Q: The target is a TIGR02450 family Trp-rich protein from Pseudomonadota: MHLQKHNNVRPSKLLNSKWTAVTPANKEKHFLVIKLCAAATPDEPVTHVALEAVHSGRVQILPWRALQDAAQWHQGWKT

The starting binder is an antibody Fv: VH: QVQLVQSGAEVKKPGSSVKVSCKASGGILRLLRISWVRQAPGQGLEWMGWIYPIADKTNYAQKFQGRVIITADESSNTAYMELNSLKSEDTAVYYCAKLEYKVDMTSGKFGTYDSVIWGQGTMVTVSS VL: DIVLTQTPLSLPVSLGDQASISCRSSQSLDEWDGDDYLHWYLQKPGQSPKLLIYKVPYRASGVPDRFSGSGSGTDFTLKISRVEAEDLGVYFCSQVNYDQEWTFGAGTKLELK

Modelled complex:
Amino acid sequence: MHLQKHNNVRPSKLLNSKWTAVTPANKEKHFLVIKLCAAATPDEPVTHVALEAVHSGRVQILPWRALQDAAQWHQGWKT
Amino acid sequence: QVQLVQSGAEVKKPGSSVKVSCKASGGILRLLRISWVRQAPGQGLEWMGWIYPIADKTNYAQKFQGRVIITADESSNTAYMELNSLKSEDTAVYYCAKLEYKVDMTSGKFGTYDSVIWGQGTMVTVSS
Amino acid sequence: DIVLTQTPLSLPVSLGDQASISCRSSQSLDEWDGDDYLHWYLQKPGQSPKLLIYKVPYRASGVPDRFSGSGSGTDFTLKISRVEAEDLGVYFCSQVNYDQEWTFGAGTKLELK
Repeated sequence: MHLQKHNNVRPSKLLNSKWTAVTPANKEKHFLVIKLCAAATPDEPVTHVALEAVHSGRVQILPWRALQDAAQWHQGWKT
Repeated sequence: QVQLVQSGAEVKKPGSSVKVSCKASGGILRLLRISWVRQAPGQGLEWMGWIYPIADKTNYAQKFQGRVIITADESSNTAYMELNSLKSEDTAVYYCAKLEYKVDMTSGKFGTYDSVIWGQGTMVTVSS
Repeated sequence: DIVLTQTPLSLPVSLGDQASISCRSSQSLDEWDGDDYLHWYLQKPGQSPKLLIYKVPYRASGVPDRFSGSGSGTDFTLKISRVEAEDLGVYFCSQVNYDQEWTFGAGTKLELK
């Protein structure tokens, strides 16, 4: 049984990517990856993203894999 | 790091308009929320508005609504602030600015800005 | 709209004094994450403002530990434990609201007696 669809993301390509919350709250529907966050190790250069809510400018720090969850995120700015 | 370089000082007559430029370097203007703030001589800071080109959005302070126009030209990587119907009270230094956000995986799941990038300021003098 | 009220507007000091500046917000500034999104700037003559304290009580990079921010909700204080000549200038409190609108206090001029 396929429980949910994953977004196909490459962590090195996430900078400046556009995202939509599947369940928006507090006027925060559209988001932008404004930074890539790296671990100290050279083996995994990207571990997290800084995700900005376009409306409020609030920034959350997420593991990049959180964006794979299509139950939470749509790729692009959807209506 | 992003840098913001503004156009030079201007002297204007009452009733005219001024258009101050803010050229971004070290970043792509389309991806930047650029705010405009002014300071009259010996006075405090006054937020005028912002533009966020990728979102195709502007927001103006109520005091300036109807007199201020903030635009972006992505081809020149330059934002503009135009203030119309100038009065002597509009004599001020005009700044463009951008909030710079901290990225710190140890400080929790939400970040906030921890610095501000300011343009050098543009003196606009309105006199007859 | 949020209004930030600073007191005093002028604060004469001698070098080495402790200084204390108050900022009161017309609305609570605390957020659901437990932080207060109030900021402090220093502006020296002819310069753009420089961030000192962000999201009280955190010091910006390069800011000496003689500067400390405290307070919560509506009442905030900036303290300078030992005023140095380089600390003279105008201090502003500030906030950025949920619509990215900026608000500043009127400023407190820290000046020699």

Where do they meet?

A: The site spans target strands carrying Lys18, Leu32, Cys37, Glu52, Arg58, Val59 and Ile61, plus loops bearing Asn26, Val54 to Ser56, and Trp77. Binder residues are marked HC for heavy chain or LC for light chain; unmarked residues belong to the target. Numbering runs sequentially along each chain. All structures and outcomes here are computed predictions, untested by experiment.

Q: The starting design is our baseline. What happens with HC Leu31→Arg in CDR-H1 and HC Ile54→Met in CDR-H2?

A: The modelled interface deteriorates. HC Arg31 still rests against Asn16 and adds a hydrogen bond to it. HC Met54 keeps the isoleucine's contacts with Leu32 and Trp77 but loses Lys18. Either swap could contribute to the decline.

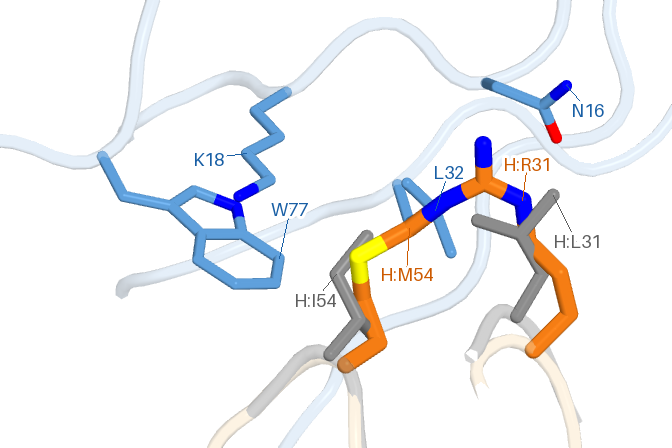
HC Leu31→Arg and HC Ile54→Met, with old side chains gray, new ones orange, and target Asn16, Lys18, Leu32 and Trp77 blue. These views use one predicted model apiece and draw its polar contacts as dashes; the description keeps to bonds found in a majority of the models.

Q: What about HC Tyr52→Asn with HC Ile54→Gln, both in CDR-H2?

A: This is a far poorer predicted binder. In the baseline, HC Tyr52 hydrogen-bonds to Glu52 and lies against it and Val54, while HC Ile54 meets Lys18, Leu32 and Trp77. The variant cannot be placed reliably, perhaps because polar amides replace so much nonpolar surface.

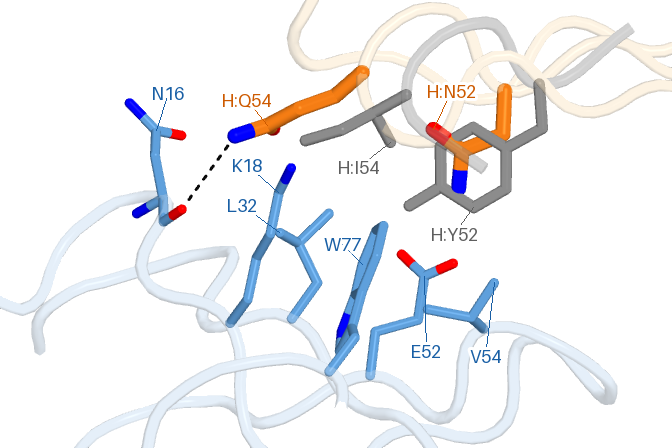
HC Tyr52→Asn and HC Ile54→Gln, with target Lys18, Leu32, Glu52, Val54 and Trp77.

Q: And LC Glu101→Arg in CDR-L3?

A: It is predicted to be severely damaging. Neither side chain holds a steady target contact, yet the binder shifts. HC Arg33 loses its hydrogen bond to the Val54 backbone and HC Ile54 leaves Lys18 and Leu32, though HC Tyr101 reaches Ala50. The charge reversal presumably acts indirectly.

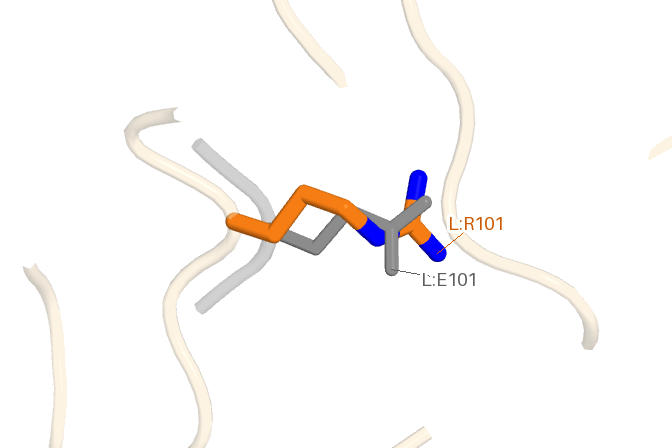
LC Glu101→Arg, with the old binder superimposed on the new pose.

Q: How does HC Tyr101→Lys in CDR-H3 fare?

A: The modelled interface improves, and this design becomes the baseline. The tyrosine lies against Ile34 and Val59, hydrogen-bonds to the Gly57 backbone, and bonds to Lys35 through its own backbone. Lysine keeps the Val59 and Gly57 contacts and forms a salt bridge with Glu52. Pairing opposite charges may outweigh what is lost.

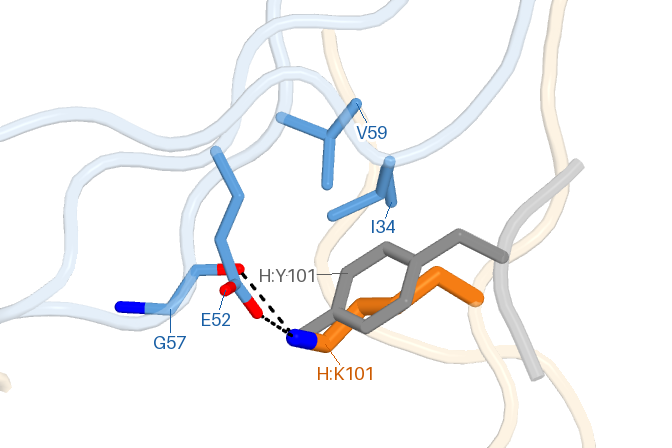
HC Tyr101→Lys, with target Ile34, Glu52, Gly57 and Val59.

Q: What does HC Phe110→Gly do in the same loop?

A: It is predicted to be tolerated, with no clear gain, so the baseline stays. The ring covers Val59, Gln60 and Ile61, whereas glycine only grazes Ile61. The contacts do not explain why this costs so little.

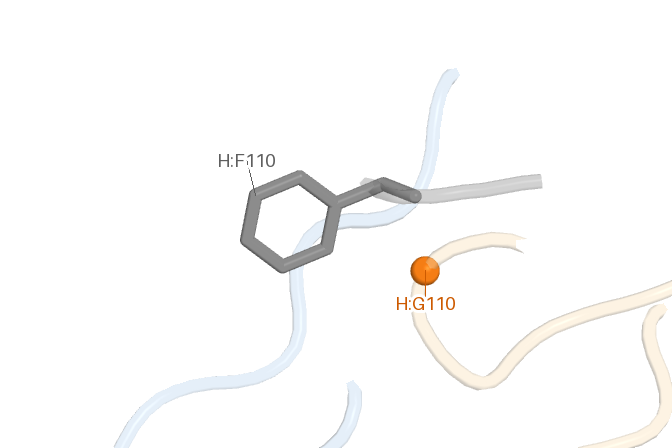
HC Phe110→Gly, with the old binder overlaid on the new pose.

Q: What about HC Tyr52→Lys alone?

A: The modelled interaction gets much weaker. No dependable pose emerges to replace the tyrosine's hold on Glu52 and Val54. Lysine could in principle pair with Glu52, so the result suggests that charge cannot substitute for the ring and its hydroxyl here.

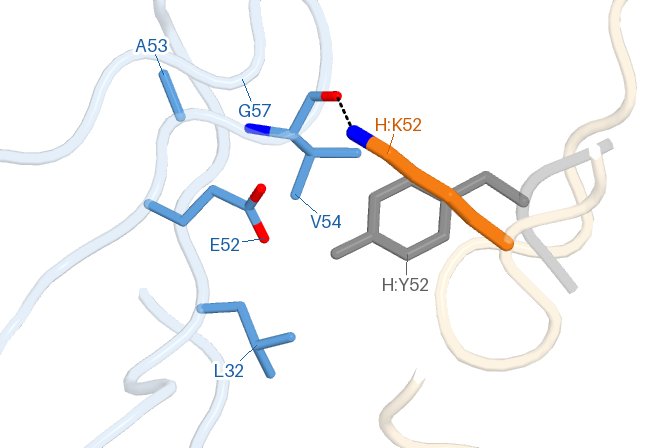
HC Tyr52→Lys, with target Leu32, Glu52, Ala53, Val54 and Gly57.

Q: And HC Met105→Phe with HC Val116→Thr, both in CDR-H3?

A: The pair makes a poorer predicted binder. HC Phe105 keeps the methionine's contacts with Cys37 and His48 and spreads onto Lys35, Leu36, Val49, Ala50 and Ile61. HC position 116 has no stable partner either way. Elsewhere, LC Trp32 gains Asn26, but HC Lys101 loses Val59 and LC Tyr98 loses Arg58. Broader local packing need not help the whole interface.

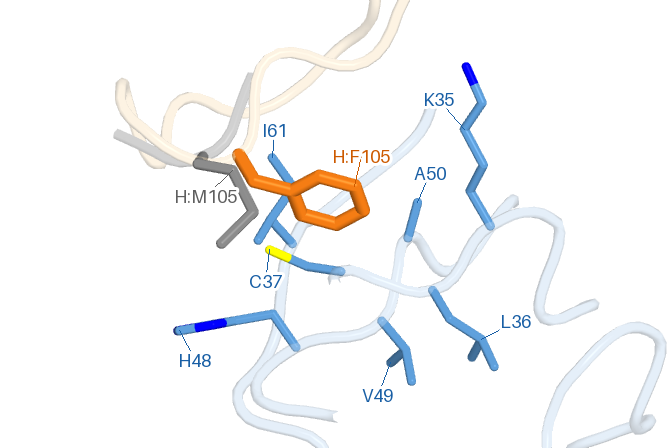
HC Met105→Phe, with target residues including Lys35, Cys37, His48 and Ile61.

Q: What comes of HC Ile28→Leu in CDR-H1 with LC Trp32→Ile in CDR-L1?

A: Together they are predicted to be advantageous, and both join the baseline. LC position 32 trades packing against Arg58 for Asn26, while HC position 28 has no lasting target contact before or after. Neither swap can be credited separately. CDR-H3 also sits differently in this model: HC Lys101 retains only its Val59 contact, and HC Met105 and HC Phe110 find new neighbours.

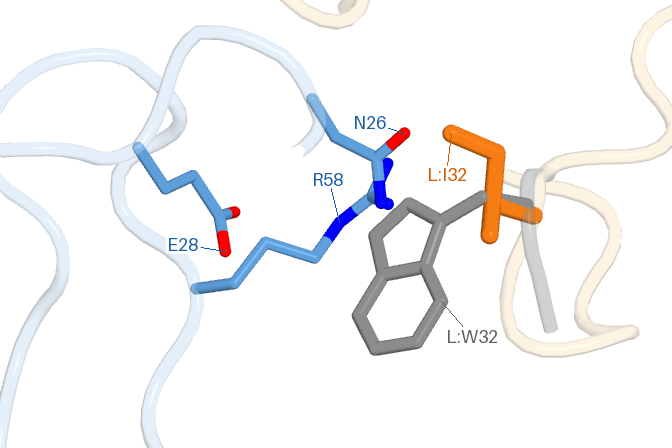
LC Trp32→Ile, with target Asn26, Glu28 and Arg58.

Q: What if HC Met105→Phe comes with HC Asp114→Glu, also in CDR-H3?

A: The modelled interaction is about as strong as before, and neither swap is kept. HC Met105 now touches Ala39 in a target loop, and phenylalanine adds Ala40. Neither acid at HC position 114 engages the target steadily. The added ring contact brings no evident benefit in this pairing.

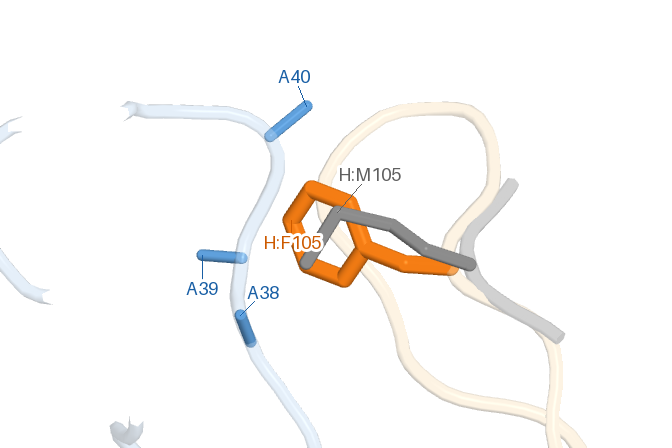
HC Met105→Phe, with target Ala38, Ala39 and Ala40.

Q: How about HC Phe110→Ile?

A: The modelled interaction gets weaker. In this baseline the ring nestles against Cys37, Ala38, His48 and Ile61. Isoleucine merely brushes Val59, although HC Met105 picks up Cys37. Since glycine is tolerated in an earlier baseline, lost bulk is an incomplete explanation; the branched shape or the ring's new surroundings may matter.

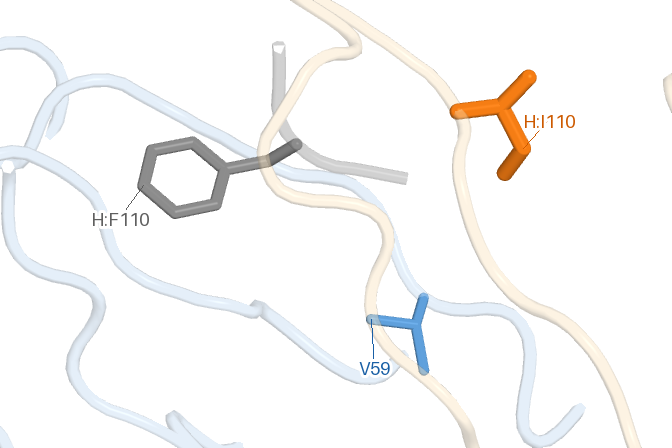
HC Phe110→Ile and target Val59, with the old binder superimposed on the new pose.

Q: And HC Thr112→Val in CDR-H3 with LC Asp33→Trp in CDR-L1?

A: That combination is predicted to be damaging. LC Trp33 lies against Arg58, which the aspartate hardly reaches, but HC Val112 gives up the threonine's packing with Val59 and Ile61. The binder moves, restoring the bonds from HC Lys101 to Glu52 and Gly57 while taking HC Phe110 off Cys37, Ala38 and His48. The lost packing may outweigh the gains.

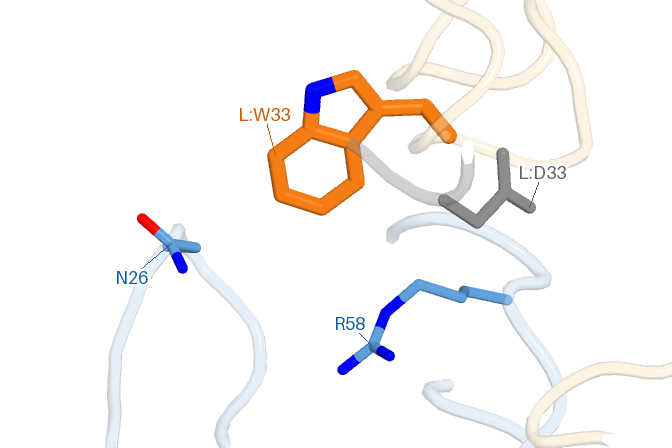
LC Asp33→Trp with target Asn26 and Arg58, the old binder overlaid on the new pose.

Q: What does LC Tyr58→Asn in CDR-L2 do?

A: It gives a poorer predicted binder. Neither residue touches the target consistently, so the effect seems indirect. The pose changes and HC Phe110 again leaves Cys37, Ala38 and His48, while HC Lys101 regains its salt bridge and the HC Val103 backbone bonds to Lys35.

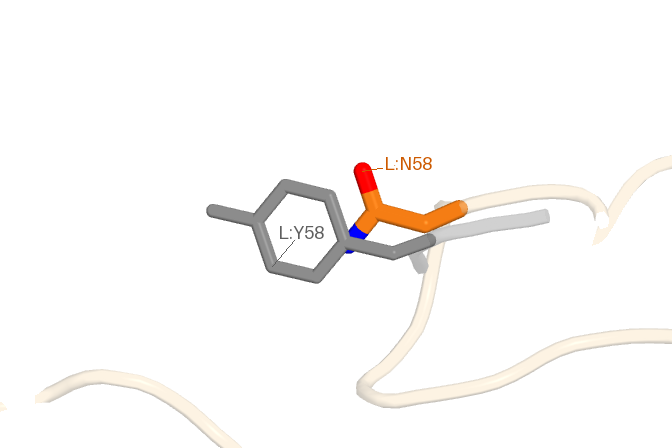
A close view of LC Tyr58→Asn.

Q: What about HC Tyr52→Thr with HC Lys101→Arg?

A: The modelled interface deteriorates sharply. The baseline has HC Tyr52 on Glu52 and Val54 and HC Lys101 on Val59, but the variant's placement is too uncertain to assign contacts. Losing the tyrosine is the likely cause, given the other swaps there, though the arginine may contribute.

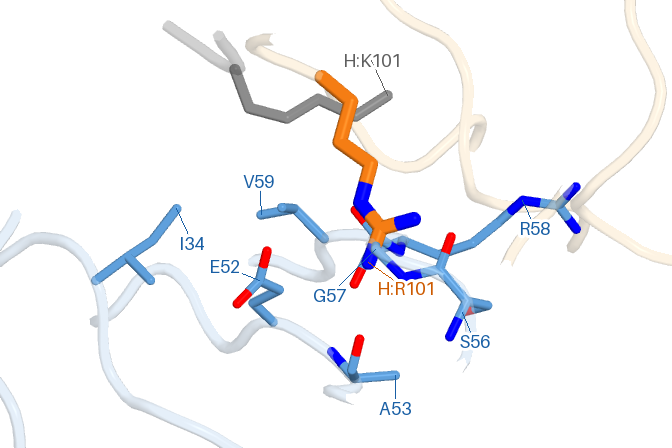
HC Lys101→Arg, with the variant superimposed on the earlier pose beside target residues including Ile34, Glu52, Gly57 and Val59.

Q: And HC Ser115→Asp in CDR-H3?

A: The swap is predicted to be tolerated, leaving the baseline as it is. Neither residue has a persistent target contact, which may be why the added charge makes little difference.

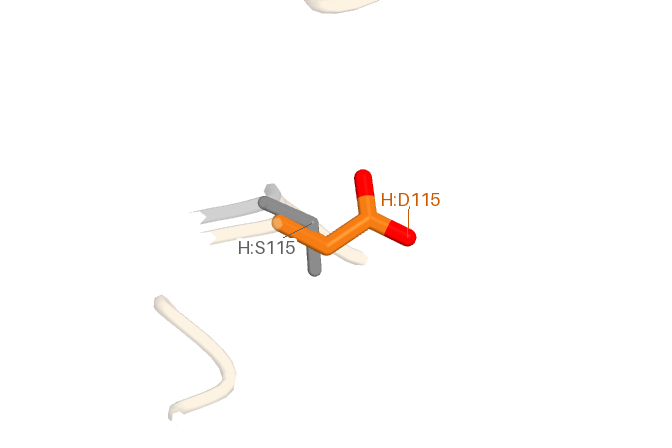
A close view of HC Ser115→Asp.

Q: How does HC Ile54→Met fare by itself?

A: It is predicted to be highly damaging. Methionine keeps Lys18 and Leu32 but loses Trp77. HC Phe110 also leaves Cys37, Ala38 and His48, while HC Lys101 pairs with Glu52 and HC Gly111 makes a backbone hydrogen bond with Val59. In both designs containing it, methionine covers only part of the isoleucine's patch, suggesting that the compact, branched shape fits better.

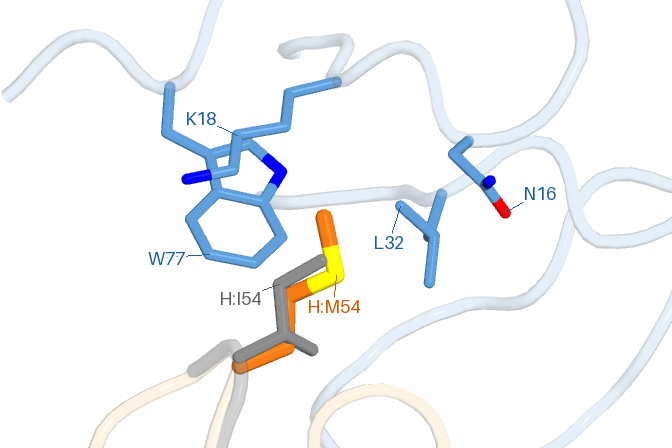
HC Ile54→Met, with target Asn16, Lys18, Leu32 and Trp77.

Q: What happens with LC Ile32→Val?

A: The modelled interface is essentially unchanged, and isoleucine stays. Both side chains rest against Asn26, so the extra carbon appears dispensable.

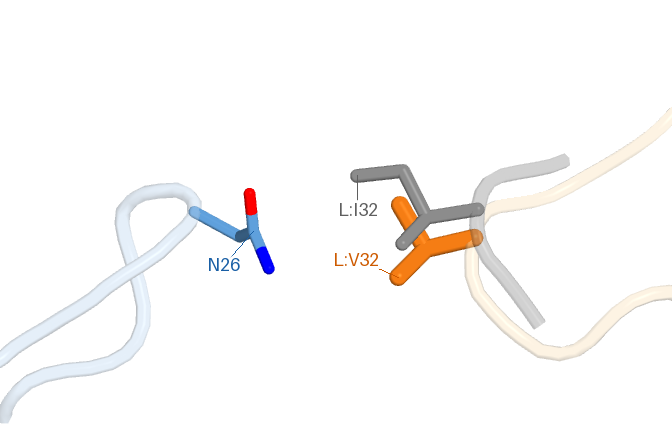
LC Ile32→Val, with target Asn26.

Q: And LC Asp36→Ser with LC Tyr37→Asn in CDR-L1?

A: This is a comparable predicted binder, so the baseline holds. LC position 36 has no regular target partner in either form. LC Tyr37 hydrogen-bonds to Arg58 and lies against it, and asparagine does neither. The contacts leave the lack of a penalty unexplained.

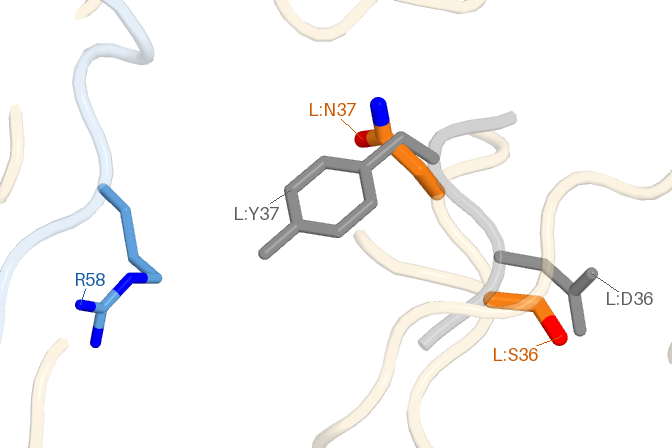
LC Asp36→Ser and LC Tyr37→Asn, with target Arg58.

Q: Which design comes out best overall?

A: The one carrying HC Ile28→Leu, HC Tyr101→Lys and LC Trp32→Ile is a better predicted binder than the start, with a confidently modelled interface: VH: QVQLVQSGAEVKKPGSSVKVSCKASGGLLRLLRISWVRQAPGQGLEWMGWIYPIADKTNYAQKFQGRVIITADESSNTAYMELNSLKSEDTAVYYCAKLEKKVDMTSGKFGTYDSVIWGQGTMVTVSS VL: DIVLTQTPLSLPVSLGDQASISCRSSQSLDEIDGDDYLHWYLQKPGQSPKLLIYKVPYRASGVPDRFSGSGSGTDFTLKISRVEAEDLGVYFCSQVNYDQEWTFGAGTKLELK

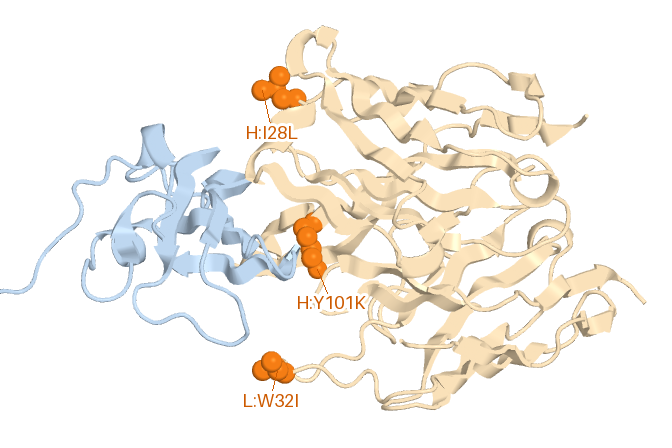
The whole final complex, with the target pale blue, the binder pale orange, and side chains that differ from the start as orange spheres.

Q: What does this target want from a binder?

A: The predictions most clearly favor keeping CDR-H2's tyrosine at HC position 52, against Glu52 and Val54, and its branched, nonpolar isoleucine at HC position 54, against Lys18, Leu32 and Trp77. In CDR-H3 they prefer lysine to tyrosine at HC position 101, although its salt bridge is absent from the final model and returns in several poorer designs. HC Phe110 and HC Thr112 cover the patch around Cys37, His48, Val59 and Ile61, and losing that packing repeatedly accompanies weaker predicted binding from the final baseline.

Either isoleucine or valine suits LC position 32 beside Asn26. In CDR-L3, LC Tyr98, LC Asp99 and LC Gln100 supply polar contacts to Asn26, Lys27, Glu28, His55 and Ser56, though no swap tests them.

The predictions argue against replacing HC Tyr52, putting methionine at HC position 54, or making the swaps LC Glu101→Arg and LC Tyr58→Asn, which move the binder without steadily touching the target. They favor preserving the overall fit over adding an individual bond or a bulkier side chain.